Mutating a minibinder against an antibiotic biosynthesis monooxygenase

The binder covers one face of a target helix and reaches across to neighbouring strands, loops and a second helix, a surface mixing nonpolar and charged side chains. The target is an antibiotic biosynthesis monooxygenase from Pseudomonadota, and the binder is a 63-residue helical miniprotein. All structures and effects on binding described here are computed, and none is measured.

Target sequence: MYAVIFRARIANLDEEYVRLAAQLRQLAFEKYGCLDFIALSEGEQELAISYWPDEDAIVAWKADPLHRHAQQQGRKLWYQDYQVQVVKVTRQYPALQ

Starting binder: SMVELIRWFYREVGRSISDLTEDEFVEKILAEVRREAAASGGKLTEEQALYRVLARKASPAFS

This is the structural model for those sequences.
Amino acid sequence: MYAVIFRARIANLDEEYVRLAAQLRQLAFEKYGCLDFIALSEGEQELAISYWPDEDAIVAWKADPLHRHAQQQGRKLWYQDYQVQVVKVTRQYPALQ
Amino acid sequence: SMVELIRWFYREVGRSISDLTEDEFVEKILAEVRREAAASGGKLTEEQALYRVLARKASPAFS
């Protein structure tokens, strides 16, 4: 199981961001096999974590034309900066520590 | 038209992430928007706060 960690500083958001985010959520879960997703924000900071069965699913997801468009718009309009980390989940516990 | 966006969002994804009715969801989101805007110390309008609140519930984001 893999996780994709997205961290960004928000510049400005608009209605198109919300609509595209909703569409991408459905697409990620329904077409690309996203297993779970959580996002939190505080001030200008956004943290989002998505979970995937394997790297091939992540590669296919990143190649999606709608997702590529969203990445372009984010770099151009929505984010001051961002970073993405792809990590392997080596251990998982059922209870929070 | 904040309410129109919230209703569209509910029809798009809200039923998959909430067991609330559409009207209950609208009330919940508006309450969250007011809290977010207030917590910003005047830096966000309610519309800007709405975009953040809804995006967090859907946000698949990015790379």

The binder's first and third helices meet around target Val18 and Ala22, while its tail, residues 58 to 63, extends toward target Phe6 and His67. Each step mutates the best design so far.

Step 1 puts methionine in place of binder Tyr51, which lies against target Leu13, Asp14, Glu15 and Val18, and tyrosine in place of Arg52, which touches target Ile10 and hydrogen-bonds to the Gly43 backbone. The variant is predicted to bind far worse than the start. No reliable binding arrangement emerges, so blaming the lost ring or hydrogen bond would be conjecture.

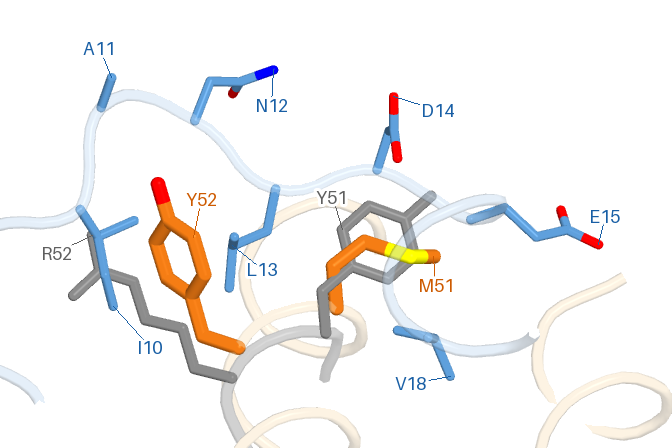
Methionine and tyrosine in place of binder Tyr51 and Arg52, near target Ile10, Leu13 and Val18, with old side chains gray, new ones orange and target residues blue. Here and below, any dashes link polar atoms that lie close in one sampled model; the discussion ignores those that don't recur across predictions.

Step 2 tries serine in place of binder Val13, which rests on target Ala22, Arg25 and Gln26, and phenylalanine in place of Tyr51, over target Leu13 to Glu15 and Val18. The pair underperforms in silico. Phenylalanine keeps the tyrosine's partners, but serine only grazes the valine's, and the tail loses a hydrogen bond to target His67. Reduced nonpolar contact is a plausible cause, though the missing tyrosine hydroxyl may also matter.

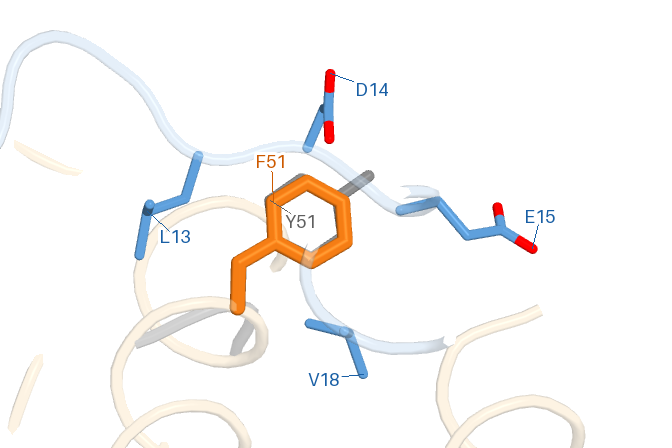
Phenylalanine in place of binder Tyr51, beside target Leu13, Asp14, Glu15 and Val18.

Step 3 has isoleucine in place of binder Val13, on target Ala22, Arg25 and Gln26. Predicted binding is essentially unchanged, and the starting design stays. Isoleucine meets the same residues, and gains elsewhere seem to offset binder Leu5 slipping off target Val18 and Arg19.

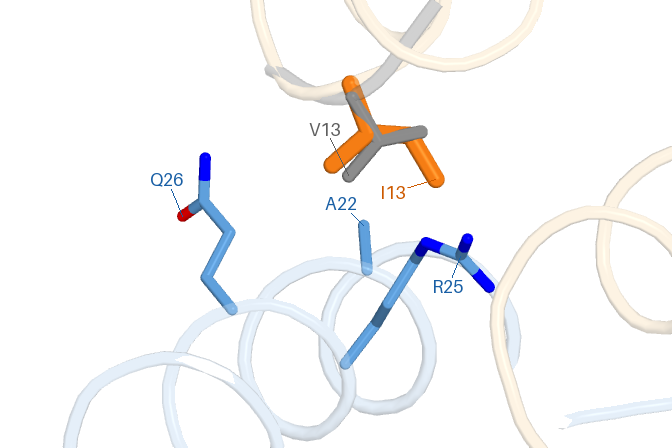
Isoleucine in place of binder Val13, beside target Ala22, Arg25 and Gln26.

Step 4 introduces valine in place of binder Phe9, which spans target Val18 and Ala22, and leucine in place of Ala55, which faces target Tyr17. Predicted binding is worse. Leucine still meets target Tyr17, whereas valine loses Ala22 and hardly reaches Val18. Valine is probably too short to replace the ring, although leucine's bulk could contribute.

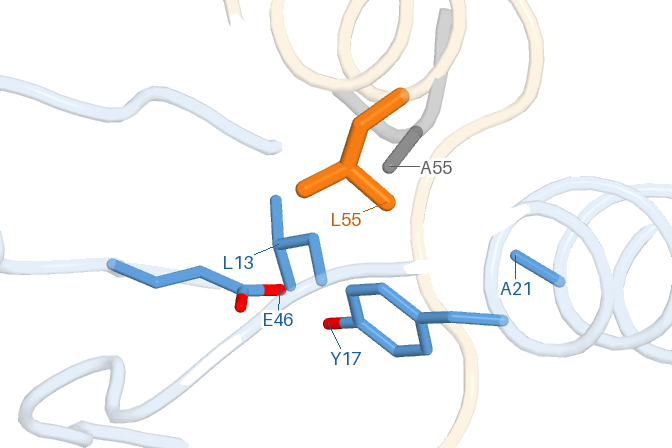
Leucine in place of binder Ala55, among target Leu13, Tyr17, Ala21 and Glu46.

Step 5 sets alanine in place of binder Ser59, which touches target Phe37 and hydrogen-bonds to Glu46, and isoleucine in place of Phe62, which touches target Phe6 and bonds through its backbone to His67. In silico the result is about level with the start, and neither mutation is kept. Alanine retains target Phe37, and isoleucine settles on target Ala70. Both hydrogen bonds vanish, suggesting that neither is essential.

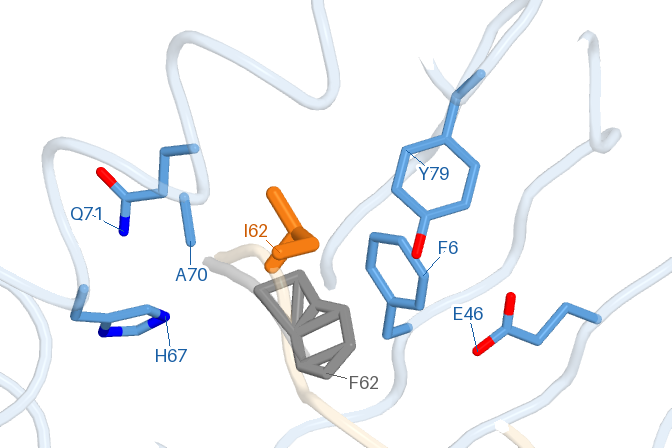
Isoleucine in place of binder Phe62, near target Phe6, His67 and Ala70.

Step 6 uses lysine in place of binder Arg56, which lies along target Leu40 and Ser41 and hydrogen-bonds to the latter, and isoleucine in place of Ala58, on target Ala21. This design underperforms the start in silico. Lysine touches only target Ser41, without the bond. Isoleucine spreads onto target Ala22 and Arg25 while binder Phe9 loses Ala22, so crowding may add to the weaker hold on the strand.

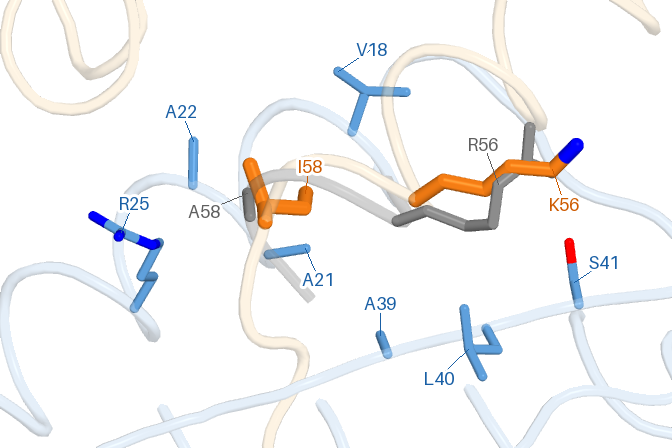
Lysine and isoleucine in place of binder Arg56 and Ala58, near target Ala21, Ala22, Arg25, Leu40 and Ser41.

Step 7 puts proline in place of binder Ala61, which contacts target Phe6. The variant is predicted to bind better and becomes the best design so far. The backbone hydrogen bond to target His67 now comes from binder position 61 instead of 62. Proline restricts backbone rotation, so alongside binder Pro60 it may hold the tail in a shape that fits.

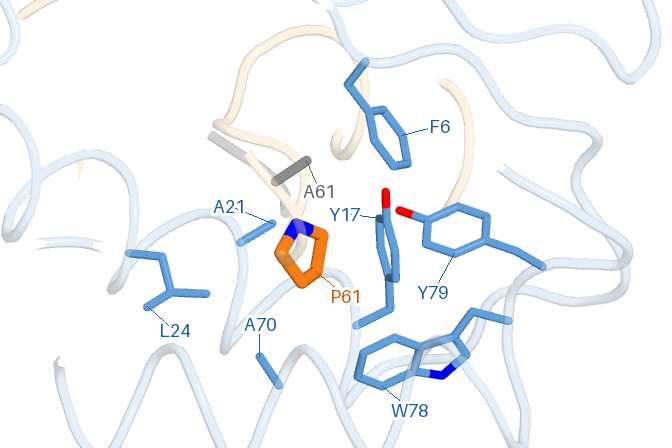
Proline in place of binder Ala61, among target Phe6, Tyr17, Ala70 and Trp78.

Step 8 combines tyrosine in place of binder Phe9, on target Val18 and Ala22, with isoleucine in place of Leu54, also on target Val18. It underperforms the Pro61 design by a wide margin in silico. Isoleucine keeps its contact, but tyrosine holds only target Ala22. A hydroxyl may be costly to bury on this nonpolar patch, and isoleucine's branching suits a helix less well than leucine's.

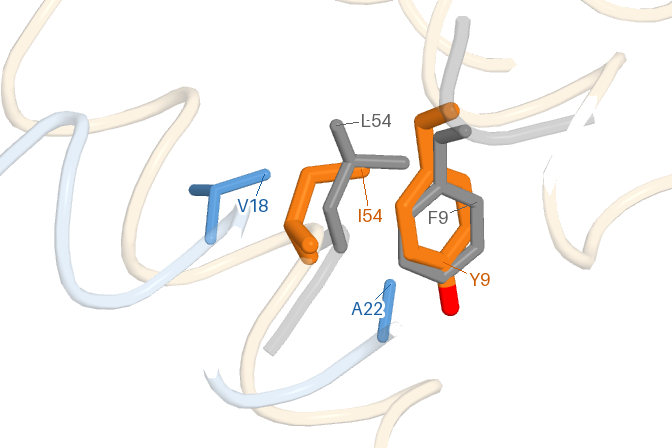
Tyrosine and isoleucine in place of binder Phe9 and Leu54, beside target Val18 and Ala22.

Step 9 brings tyrosine in place of binder Ile17, now only brushing target Arg25, and methionine in place of Ser59, now against target Arg25 and Phe37. The pair outperforms the best design so far in silico, and both mutations are carried forward. The tyrosine rests on target Arg25. Methionine contacts target Arg25, Ala28, Phe37 and Trp61, and its backbone hydrogen-bonds to that of Ala21; binder Pro61 also gains a backbone bond to target Gln71. The long, flexible side chain likely fills a hydrophobic pocket that serine cannot, though the tyrosine may share the credit.

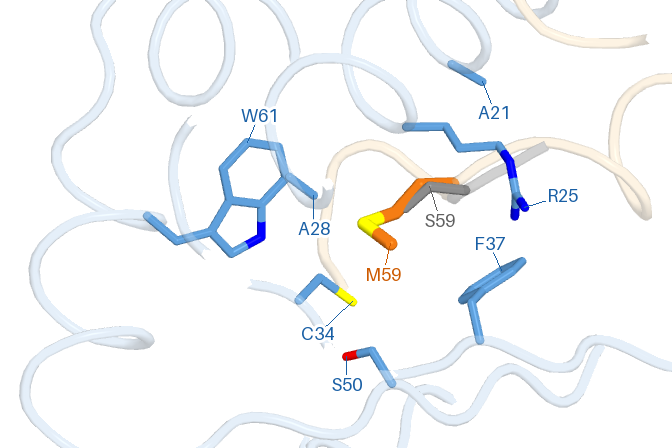
Methionine in place of binder Ser59, among target Ala21, Arg25, Ala28, Phe37 and Trp61.

Step 10 tries tyrosine in place of binder Pro61, which now sits among target Tyr17, Leu24, Ala70 and Trp78, its backbone bonded to His67 and Gln71. The mutant is predicted to bind worse. Tyrosine adds contact with target Ala21, but the Gln71 bond goes, as does the backbone bond of binder Met59. Proline's rigidity appears to be worth more than extra surface.

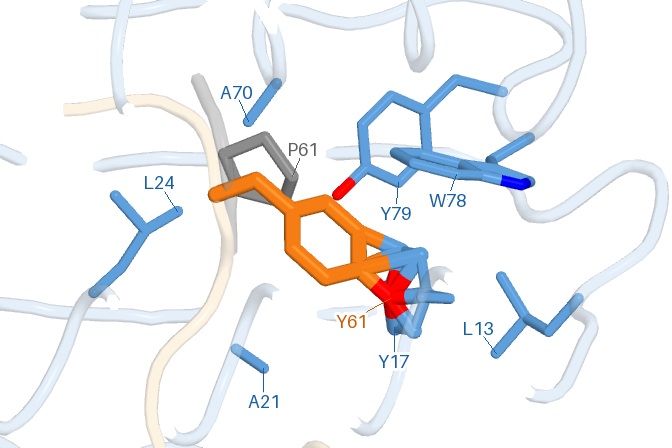
Tyrosine in place of binder Pro61, near target Tyr17, Ala21, Leu24, Ala70 and Trp78.

Step 11 places tyrosine in place of both binder Phe9, on target Val18 and Ala22, and Lys57, which skims target Arg25. Predicted binding is much worse. Tyr57 remains peripheral, while Tyr9 keeps both partners and hydrogen-bonds to the target Val18 backbone. That bond may not repay stripping water from the hydroxyl, and the tail loses some contacts, but the size of the drop is not clearly explained.

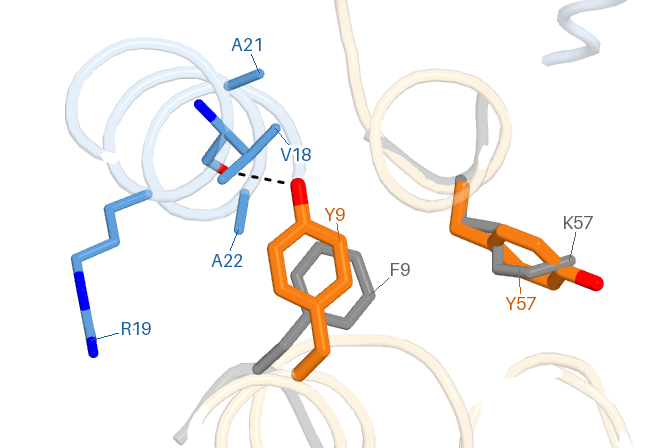
Tyrosines in place of binder Phe9 and Lys57, with target Val18, Arg19, Ala21 and Ala22.

Step 12 has leucine in place of binder Arg56, still on target Leu40 and bonded to Ser41, and alanine in place of Phe62, now against target Phe6, Gln71, Gly74, Arg75, Tyr79 and Tyr82. This variant is predicted to bind better, and both mutations stay. Leucine covers target Ala39, Leu40, Ser41 and Glu46, while alanine keeps just target Tyr79 and Tyr82. Broader packing on the strands may outweigh the lost hydrogen bond, or a smaller residue may ease the tail's fit; the step cannot separate these.

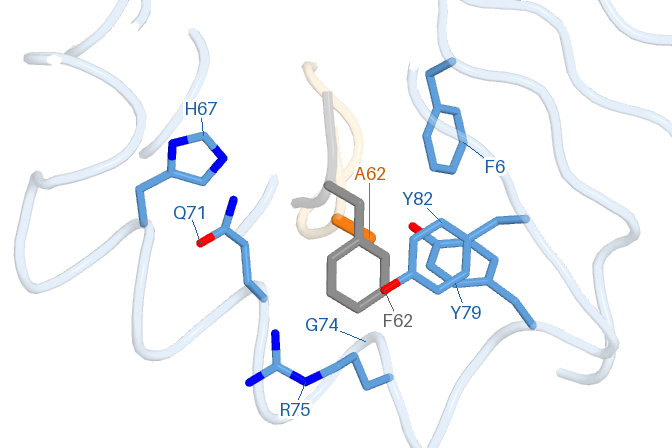
Alanine in place of binder Phe62, near target Phe6, Gln71, Tyr79 and Tyr82.

Step 13 pairs tyrosine in place of binder Phe9, on target Val18 and Ala22, with alanine in place of Val13, on target Ala22 and Arg25. In silico it heavily underperforms the best design so far. Tyrosine loses target Val18, alanine touches only target Gln26, and binder Glu12 leaves target Ala22. Tyr9 has now accompanied large losses with three different partner mutations, which points to its hydroxyl without isolating it.

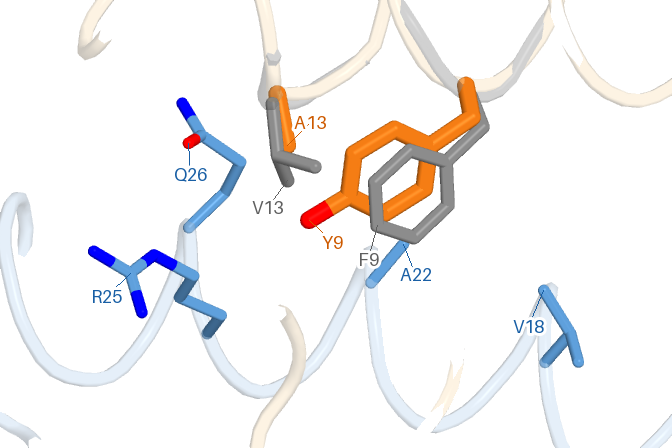
Tyrosine and alanine in place of binder Phe9 and Val13, beside target Val18, Ala22, Arg25 and Gln26.

Step 14 introduces aspartate in place of binder Ala58, on target Ala21, and histidine in place of Pro61, on target Tyr17, Ala70 and Trp78. The design is predicted to bind far worse. The binder shifts, leaving aspartate with glancing contacts and histidine with no lasting partner. A charge facing nonpolar target Ala21 and a looser tail could each be responsible.

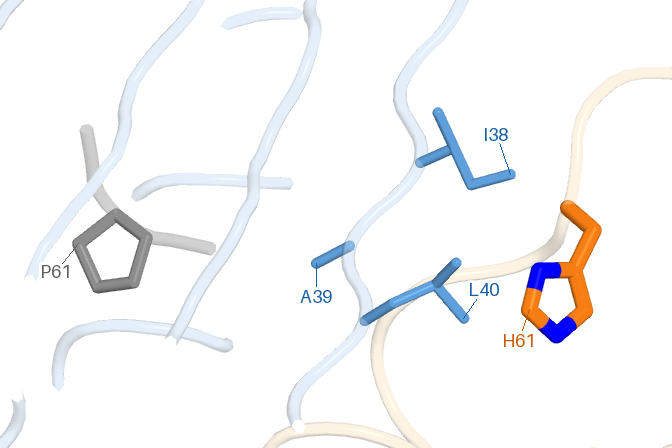
Histidine in place of binder Pro61, with the old binder laid onto the new pose and target Ile38, Ala39 and Leu40 drawn.

Step 15 sets asparagine in place of binder Tyr51, over target Leu13 to Glu15 and Val18, and proline in place of Leu56, over target Ala39 to Ser41 and Glu46. Predicted binding worsens sharply. Asparagine hydrogen-bonds to the target Leu13 backbone but loses Glu15, and proline loses target Glu46. Both offer less surface, and proline, lacking a backbone NH, may distort the third helix.

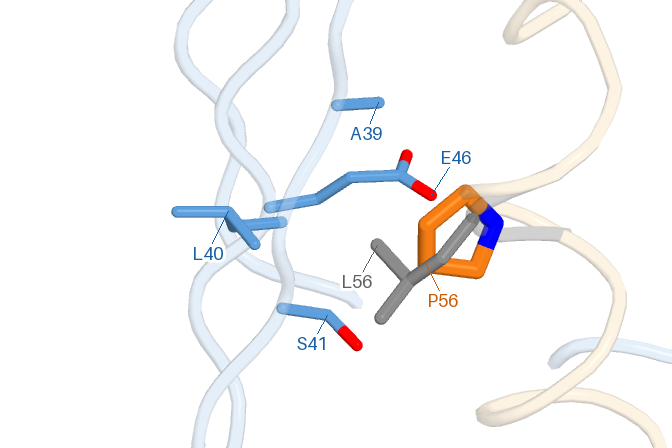
Proline in place of binder Leu56, beside target Ala39, Leu40, Ser41 and Glu46.

Step 16 puts tryptophan in place of binder Phe9, on target Val18 and Ala22, and leucine in place of Arg52, which bonds to the target Gly43 backbone. The pair underperforms greatly in silico. Tryptophan makes only faint contact with target Val18, perhaps because it is too large to seat. Leucine gains target Ile10, Leu13 and Ser41, but its side chain cannot donate the hydrogen bond.

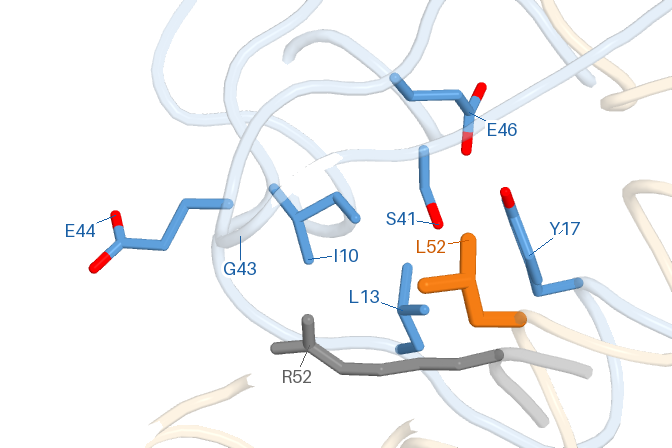
Leucine in place of binder Arg52, near target Ile10, Leu13, Ser41 and Gly43.

The best design overall comes from step 12 and carries Tyr17, Leu56, Met59, Pro61 and Ala62. It is predicted to bind far better than the start, with a confidently modelled interface.

Final binder: SMVELIRWFYREVGRSYSDLTEDEFVEKILAEVRREAAASGGKLTEEQALYRVLALKAMPPAS

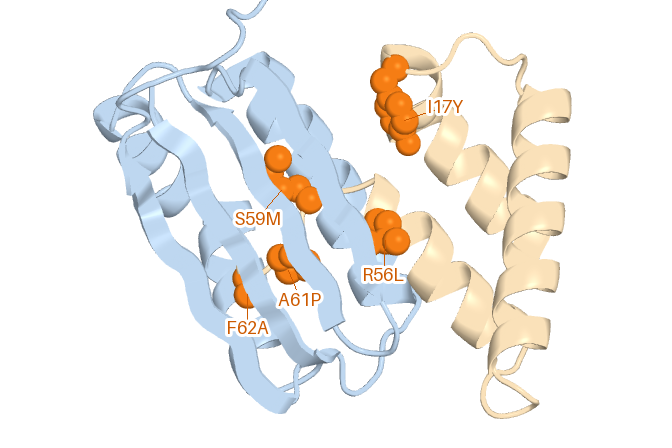
The final complex, with the target pale blue, the binder pale orange and side chains that differ from the start as orange spheres.

The predictions favor nonpolar side chains of closely matched size on the target helix: binder Phe9 and Leu54 at target Val18, valine or isoleucine at binder position 13, and alanine at 55 and 58. They also favor keeping binder Tyr51 and Arg52. Toward the strands and along the tail, they favor Leu56 over target Ala39 to Ser41, a long hydrophobic Met59 reaching target Phe37 and Trp61, and a rigid Pro61 against target Tyr17, Ala70 and Trp78. Binder Tyr17 can cover target Arg25, and position 62 needs no ring. Most of these preferences rest on paired mutations, with Pro61 the only gain shown alone. The predictions argue against a smaller, larger or hydroxylated residue at binder position 9, shrinking 13 or 51, bulk or charge at 58, aromatic rings at 61, and proline at helical position 56.